Designing a minibinder for the VPS9 domain of ankyrin repeat domain-containing protein 27

The target is the VPS9 domain of human ankyrin repeat domain-containing protein 27: ASEDAAFNKITRSLQDLQQKDIGVKPEFSFNIPRAKRELAQLNKCTSPQQKLVCLRKVVQLITQSPSQRVNLETMCADDLLSVLLYLLVKTEIPNWMANLSYIKNFRFSSLAKDELGYCLTSFEAAIEYIRQGSLSAKP

The starting binder has 74 residues: SYEPLIERLAREAVGELPGVSPKEKRRAVEYLKESLRGAIRYLSRLGVEFKSGKLAWRAVLVMARNALEVVRNQ

Predicted structure:
Amino acid sequence: ASEDAAFNKITRSLQDLQQKDIGVKPEFSFNIPRAKRELAQLNKCTSPQQKLVCLRKVVQLITQSPSQRVNLETMCADDLLSVLLYLLVKTEIPNWMANLSYIKNFRFSSLAKDELGYCLTSFEAAIEYIRQGSLSAKP
Amino acid sequence: SYEPLIERLAREAVGELPGVSPKEKRRAVEYLKESLRGAIRYLSRLGVEFKSGKLAWRAVLVMARNALEVVRNQ
Repeated sequence: ASEDAAFNKITRSLQDLQQKDIGVKPEFSFNIPRAKRELAQLNKCTSPQQKLVCLRKVVQLITQSPSQRVNLETMCADDLLSVLLYLLVKTEIPNWMANLSYIKNFRFSSLAKDELGYCLTSFEAAIEYIRQGSLSAKP
Repeated sequence: SYEPLIERLAREAVGELPGVSPKEKRRAVEYLKESLRGAIRYLSRLGVEFKSGKLAWRAVLVMARNALEVVRNQ
């Protein structure tokens, strides 16, 4: 509702941000278009489990190496979160706060300790980072 | 081993939370340690290193708030 309207106002103001502005390293950007398309399907998921599977697939796509060779740096948690920030800004989902609440109300205590709970927490942290005004459209 | 890092992050993150009683702090730290073990296991399966960084710390703070909420609802 009003939380989603406020979040959307912030992300619309950030549409000119580039990957380098957020800190997304080029070596971790190869699957961003596929990840964005997967994330755009979130509102077609009809259950909390389906939504969590969607979020997990987004994370899987951005952590996959498209090349089995070459000197790619090992991704760290900050690299993963920077890609999620980019995806959140560039993928228009009007009801992120409602989606988070829906998933959390289903399995909050189980998810908080589950390995997949970090997947949800990663999106939650990225959303909070954006809500707090931590990304700037222009310095 | 990640255990010393897990202990330090859990204590520091819960320590940032306002209005936490000593009993709540102990319980939230123990819960958060389990959450961090799960997160590290998940990230390791994805080939992602867990190390403290600016954004990763923000995620640990979210985990700490979630842990406190769970502890308060038990």

The site is mostly helical. The binder's second helix lies against target E115, Y118 and C119, the following loop runs along target T74 to D78, and the third helix reaches from target Y129 to F108. All structures and outcomes here are computed rather than measured, so they may be mistaken. Each round mutates the template, meaning the best design so far, and is compared with it.

If the binder carried R58→K in its third helix, would its predicted binding get stronger?

Prediction: No, it would stay about the same. Lysine still rests on target Y129 but loses arginine's hydrogen bond to target Q132, which suggests that this bond adds little. The template keeps R58.

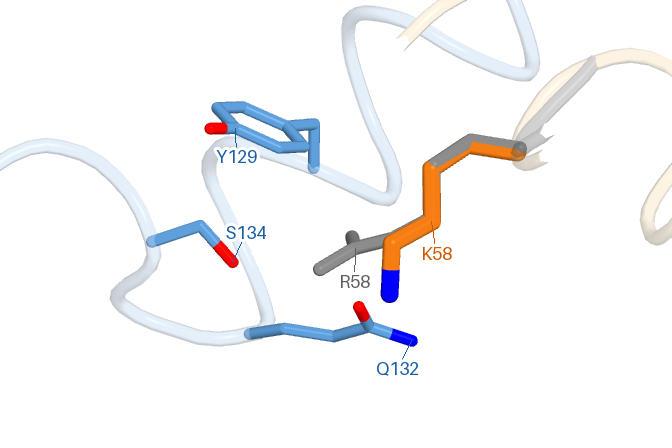
Binder R58→K near target Y129, Q132 and S134, with the old side chain gray, the new one orange and target residues blue. These views use one predicted model apiece and draw its polar contacts as dashes; the discussion ignores those that don't recur across predictions.

With G47→Y in the loop, is the binder expected to become less sticky toward the target?

Prediction: No, equally sticky. Glycine only grazes target T74 and M75, whereas tyrosine lies against target T63, L72 and M75. However, the pose shifts and binder V48 loses its packing, so one hydrophobic contact may simply replace another. Glycine stays.

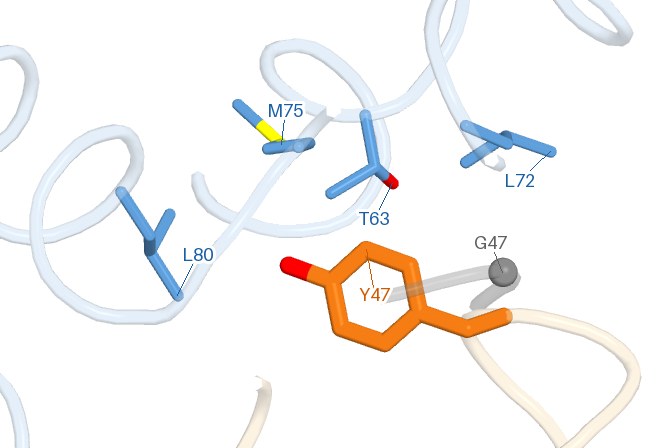
Binder G47→Y with target T63, L72, M75 and L80.

Claim: the A39→Q variant, changed in the second helix, and the template are predicted to bind about equally. True or false?

Prediction: True, about equally. Glutamine keeps alanine's contact with target Y118 and adds hydrogen bonds to that residue's backbone and to target S122. Binder Y42 and L43 lose some packing, perhaps cancelling the gain. The mutation is dropped.

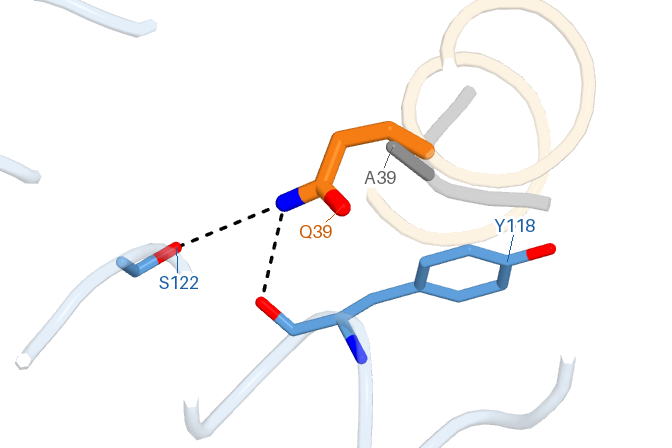
Binder A39→Q beside target Y118 and S122.

Would E49→L in the loop strengthen the modelled binding?

Prediction: No, it would stay about the same. Leucine loses glutamate's contact with target T74 but keeps C76, along with the backbone hydrogen bonds to target M75 and A77. Such bonds need no particular side chain, which may explain the tolerance. The template is unchanged.

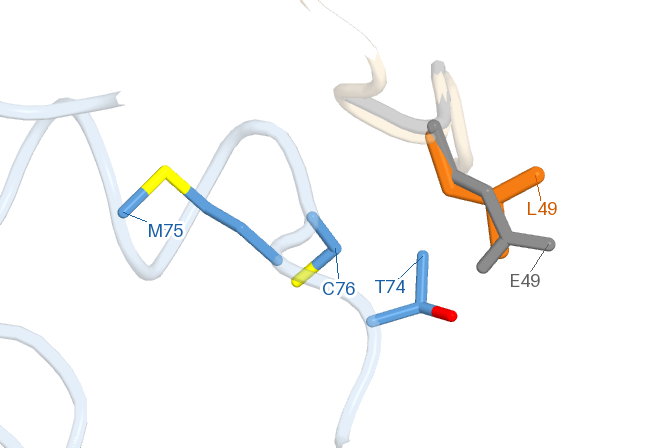
Binder E49→L with target T74, M75 and C76.

Does Y31→Q, in the second helix, make the modelled binder less sticky?

Prediction: No, equally sticky. Tyrosine hydrogen-bonds to the backbone of target S109 and leans on target A112 and K113, while glutamine merely brushes A112. The ring appears dispensable, but without a gain Y31 stays.

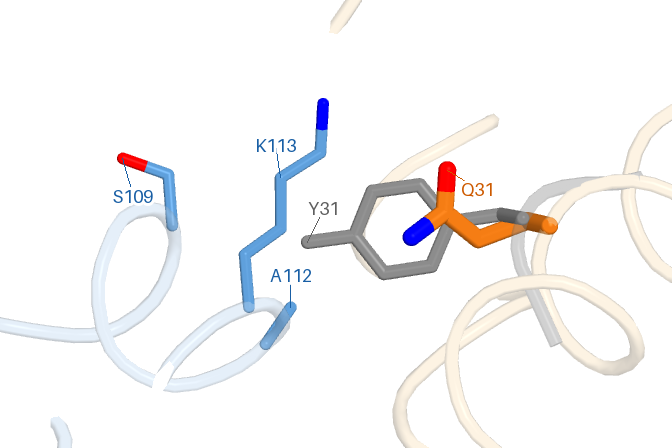
Binder Y31→Q near target S109, A112 and K113.

Claim: R41→K, also in the second helix, leaves predicted binding about equal. True or false?

Prediction: True. The positive charge is preserved, and neither side chain holds a lasting contact with the target, so there seems little to gain or lose. We keep R41.

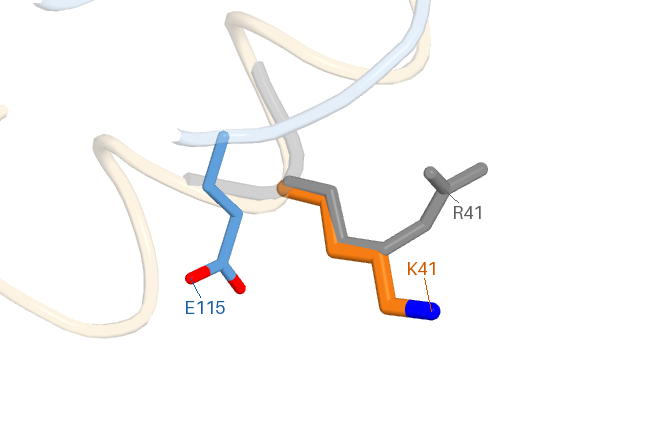
Binder R41→K with target E115.

If the third helix carried V62→W + V70→R, would computed binding get stronger?

Prediction: No, it would stay about the same. Tryptophan keeps valine's contacts with target T121 and E124 and trades A125 for E128. Arginine only skims target F108, where V70 sits against both F108 and S109. The effects could be small or could cancel, and neither mutation is kept.

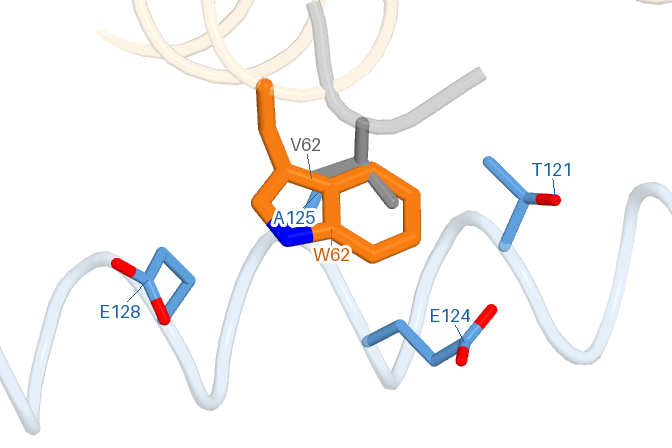
Binder V62→W among target T121, E124, A125 and E128.

With Y31→E + N66→R, in the second and third helices, is the binder expected to become less sticky?

Prediction: Yes, less sticky. Glutamate loses tyrosine's hold on target S109, A112 and K113. Binder N66 hydrogen-bonds to both target K104 and E124, while arginine forms a salt bridge with E124 but brings its positive charge near K104. A neutral amide may suit that oppositely charged pair better, although this round cannot separate the mutations. Both are discarded.

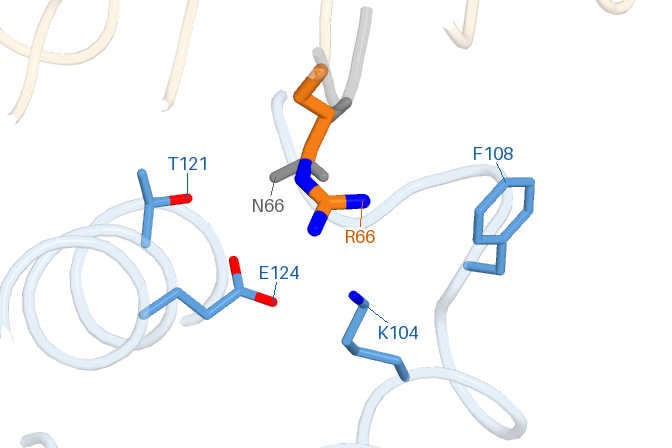
Binder N66→R with target K104, F108, T121 and E124.

Claim: the Y42→W variant, changed in the second helix, and the template are predicted to bind about equally. True or false?

Prediction: False; the variant binds better. Both rings lie against target V59, E115, Y118 and C119. The indole may fit this partly hydrophobic patch more closely, but the contacts alone do not explain the gain. Indeed, binder L43 and M63 lose touch with target Y118, and binder R45 loses its salt bridge to target E115. W42 enters the template.

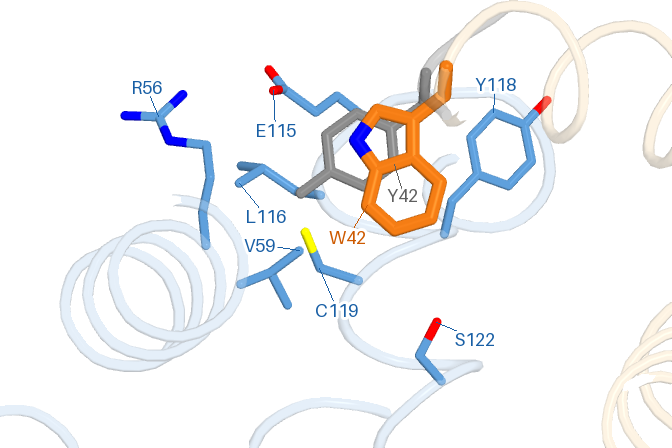
Binder Y42→W amid target residues including V59, E115, Y118 and C119.

If the loop carried E49→S, would predicted binding get stronger?

Prediction: Yes, slightly. Serine gives up glutamate's packing against target T74 and C76, while the backbone hydrogen bonds to target M75 and A77 persist. No new contact accounts for the small gain. S49 is carried forward.

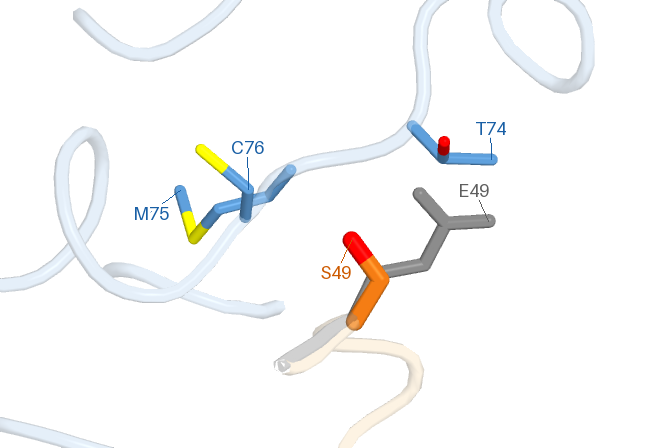
Binder E49→S beside target T74, M75 and C76.

Does R65→Y, in the third helix, make the modelled binder less sticky?

Prediction: No, equally sticky. In this template arginine hardly reaches target E128, and tyrosine finds no stable partner, so probably little is lost with the charge. R65 remains.

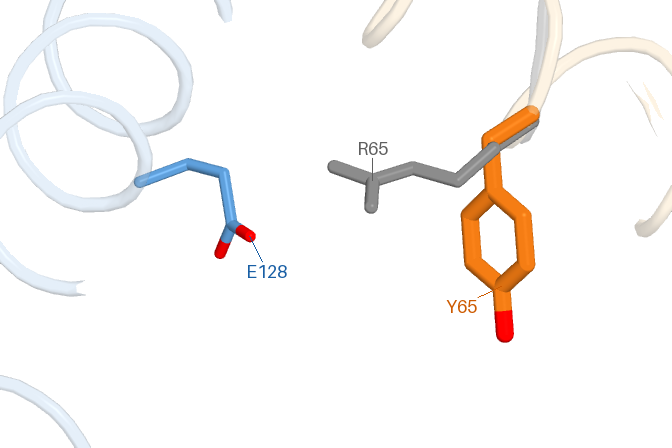
Binder R65→Y near target E128.

Claim: R65→K, at the same position, leaves computed binding about equal. True or false?

Prediction: True, about equally. Lysine retains the charge but does not turn arginine's faint contact with target E128 into a lasting one. The position seems to contribute little, and the template stands.

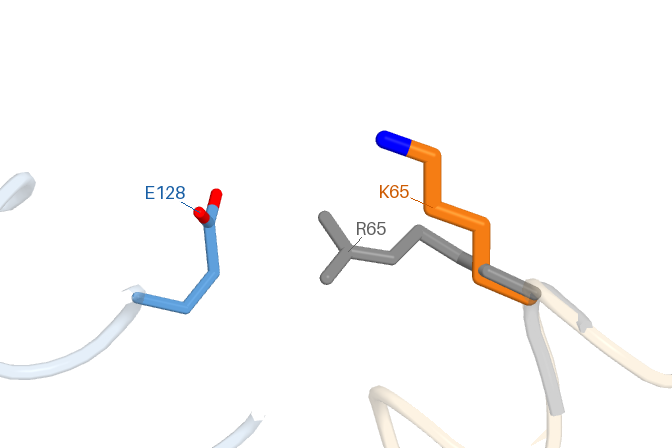
Binder R65→K near target E128.

Would E69→L, further along the third helix, strengthen predicted binding?

Prediction: No, it would weaken instead. Glutamate lies against target F108, presumably through the carbon portion of its side chain. Leucine might seem a natural partner for that ring, yet it makes no lasting target contact. Whether that loss causes the drop is uncertain. We keep E69.

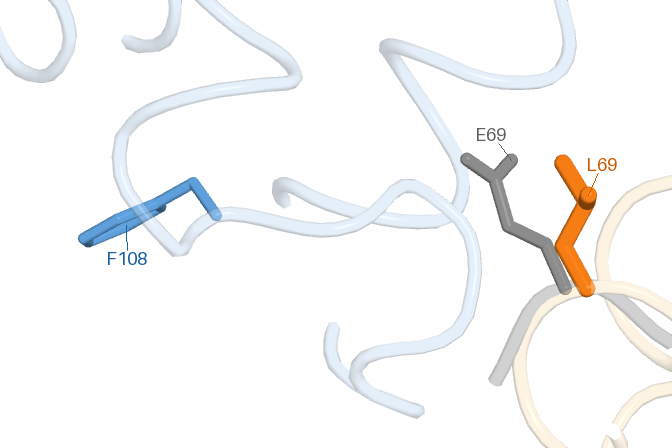
Binder E69→L with target F108.

With N73→I, near the end of that helix, is the binder expected to become less sticky?

Prediction: No, equally sticky. Isoleucine settles against target F108, which asparagine only brushes. A hydrophobic side chain suits an aromatic ring, but a contact this peripheral may be worth little. It is not adopted.

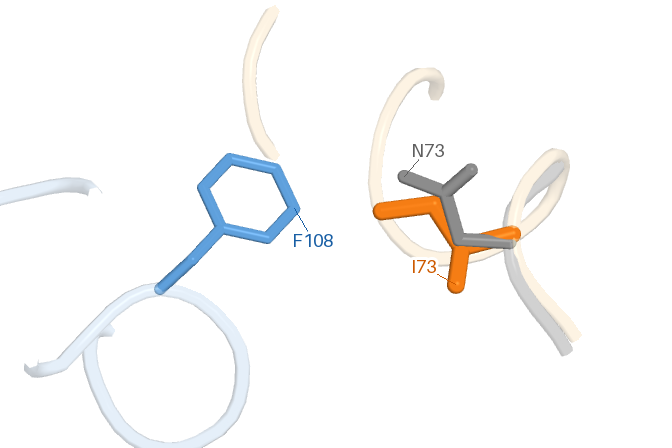
Binder N73→I with target F108.

Claim: Y31→E alone, in the second helix, leaves predicted binding about equal. True or false?

Prediction: True. Glutamate exchanges tyrosine's packing against target A112 and K113 for a salt bridge with K113. This suggests that the earlier setback with Y31→E + N66→R comes from the arginine or the combination, though the template has since changed. Y31 stays.

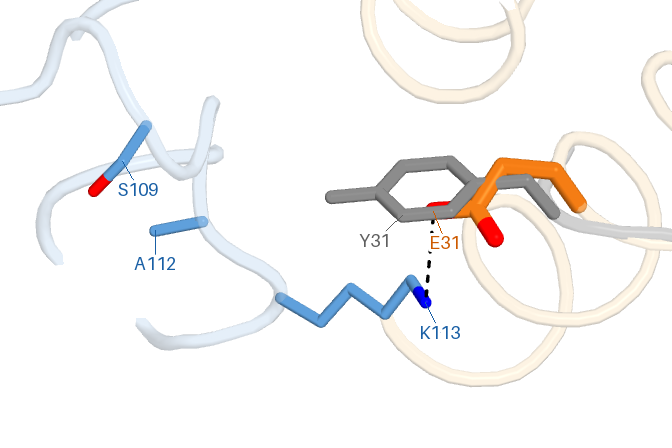
Binder Y31→E near target S109, A112 and K113.

If the binder carried A39→Y + S49→E, in the second helix and loop, would computed binding get stronger?

Prediction: Yes, it would get stronger. Tyrosine offers target Y118 a ring in place of alanine's methyl group and adds a hydrogen bond to target S122. Glutamate regains target T74 while keeping the loop's backbone bonds, and binder M63 now meets target T121. Both mutations enter the template.

Since S49→E only undoes a slightly favorable change, tyrosine is the likelier source of the gain. Glutamine at position 39 also reaches target S122, without benefit in the starting design, so the ring may matter more than the hydrogen bond.

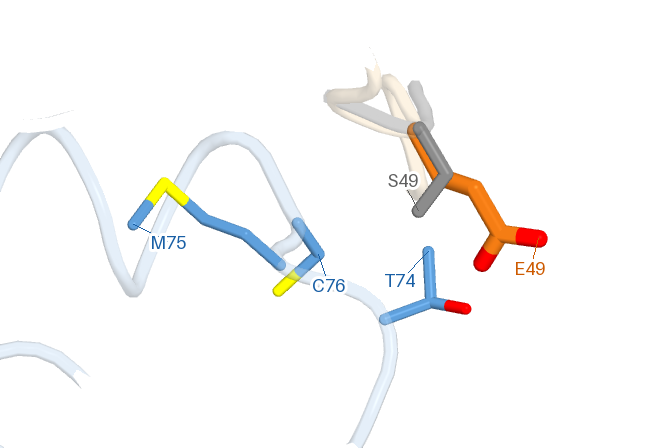
Binder S49→E beside target T74, M75 and C76.

Does R58→A + E69→A, in the third helix, make the modelled binder less sticky?

Prediction: No, equally sticky. Binder A58 touches target A125 in place of arginine's partners, Y129 and Q132, and binder A69 loses target F108. Unless the mutations compensate for each other, losing that F108 contact cannot by itself explain why E69→L fares worse. Neither alanine is kept.

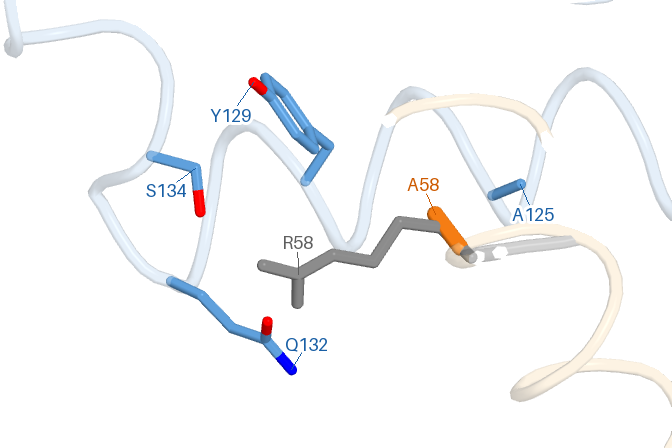
Binder R58→A with target A125, Y129, Q132 and S134.

Claim: the W42→H variant, changed in the second helix, and the template are predicted to bind about equally. True or false?

Prediction: True, about equally. Histidine loses target V59, keeps E115, Y118 and C119, and adds a hydrogen bond to E115, while binder R45 regains its salt bridge there. Polar contacts may make up for the smaller ring, so size alone does not seem to govern this position. W42 stays.

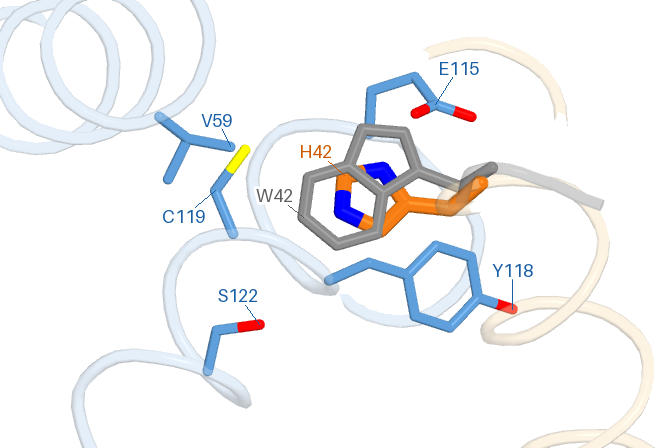
Binder W42→H among target V59, E115, Y118, C119 and S122.

The best design overall carries A39→Y + Y42→W, with position 49 back at glutamate. Its interface is modelled with confidence, and it is predicted to bind far better than the start.

Its sequence is: SYEPLIERLAREAVGELPGVSPKEKRRAVEYLKESLRGYIRWLSRLGVEFKSGKLAWRAVLVMARNALEVVRNQ

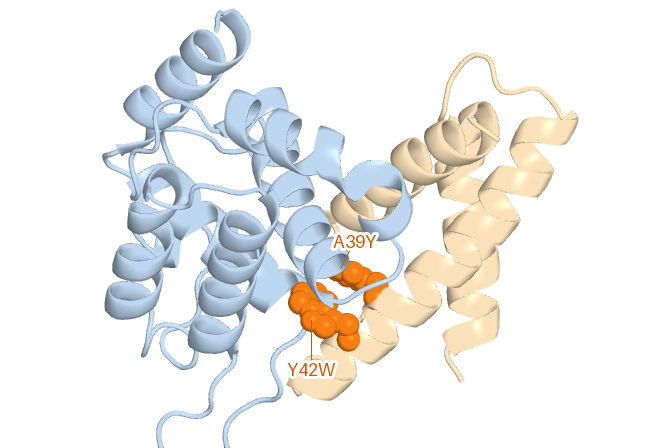
The final complex, with the target pale blue, the binder pale orange and the changed side chains, Y39 and W42, as orange spheres.

So what does this target want from a binder? The predictions favor aromatic side chains around target Y118: tyrosine at binder position 39, also reaching target S122, and tryptophan at 42, against target V59, E115 and C119. Histidine does about as well at 42 when Y39 is present.

The favored models also retain backbone hydrogen bonds from binder position 49 to target M75 and A77, and from binder positions 54 to 56 to target D78. Hydrophobic binder residues supply further packing: L46 and V48 by target T63, L55 against target L81, L85 and Y129, V62 and M63 on target T121, and V70 on target F108. None of these is mutated alone, so their importance is inferred from the structures.

Binder positions 31, 41, 49, 58, 65 and 73 tolerate the single substitutions tried, and extra contacts from 47 or 73 bring no predicted gain. The predictions favor avoiding leucine at 69 and, more tentatively, keeping a neutral amide at 66 rather than placing arginine beside target K104.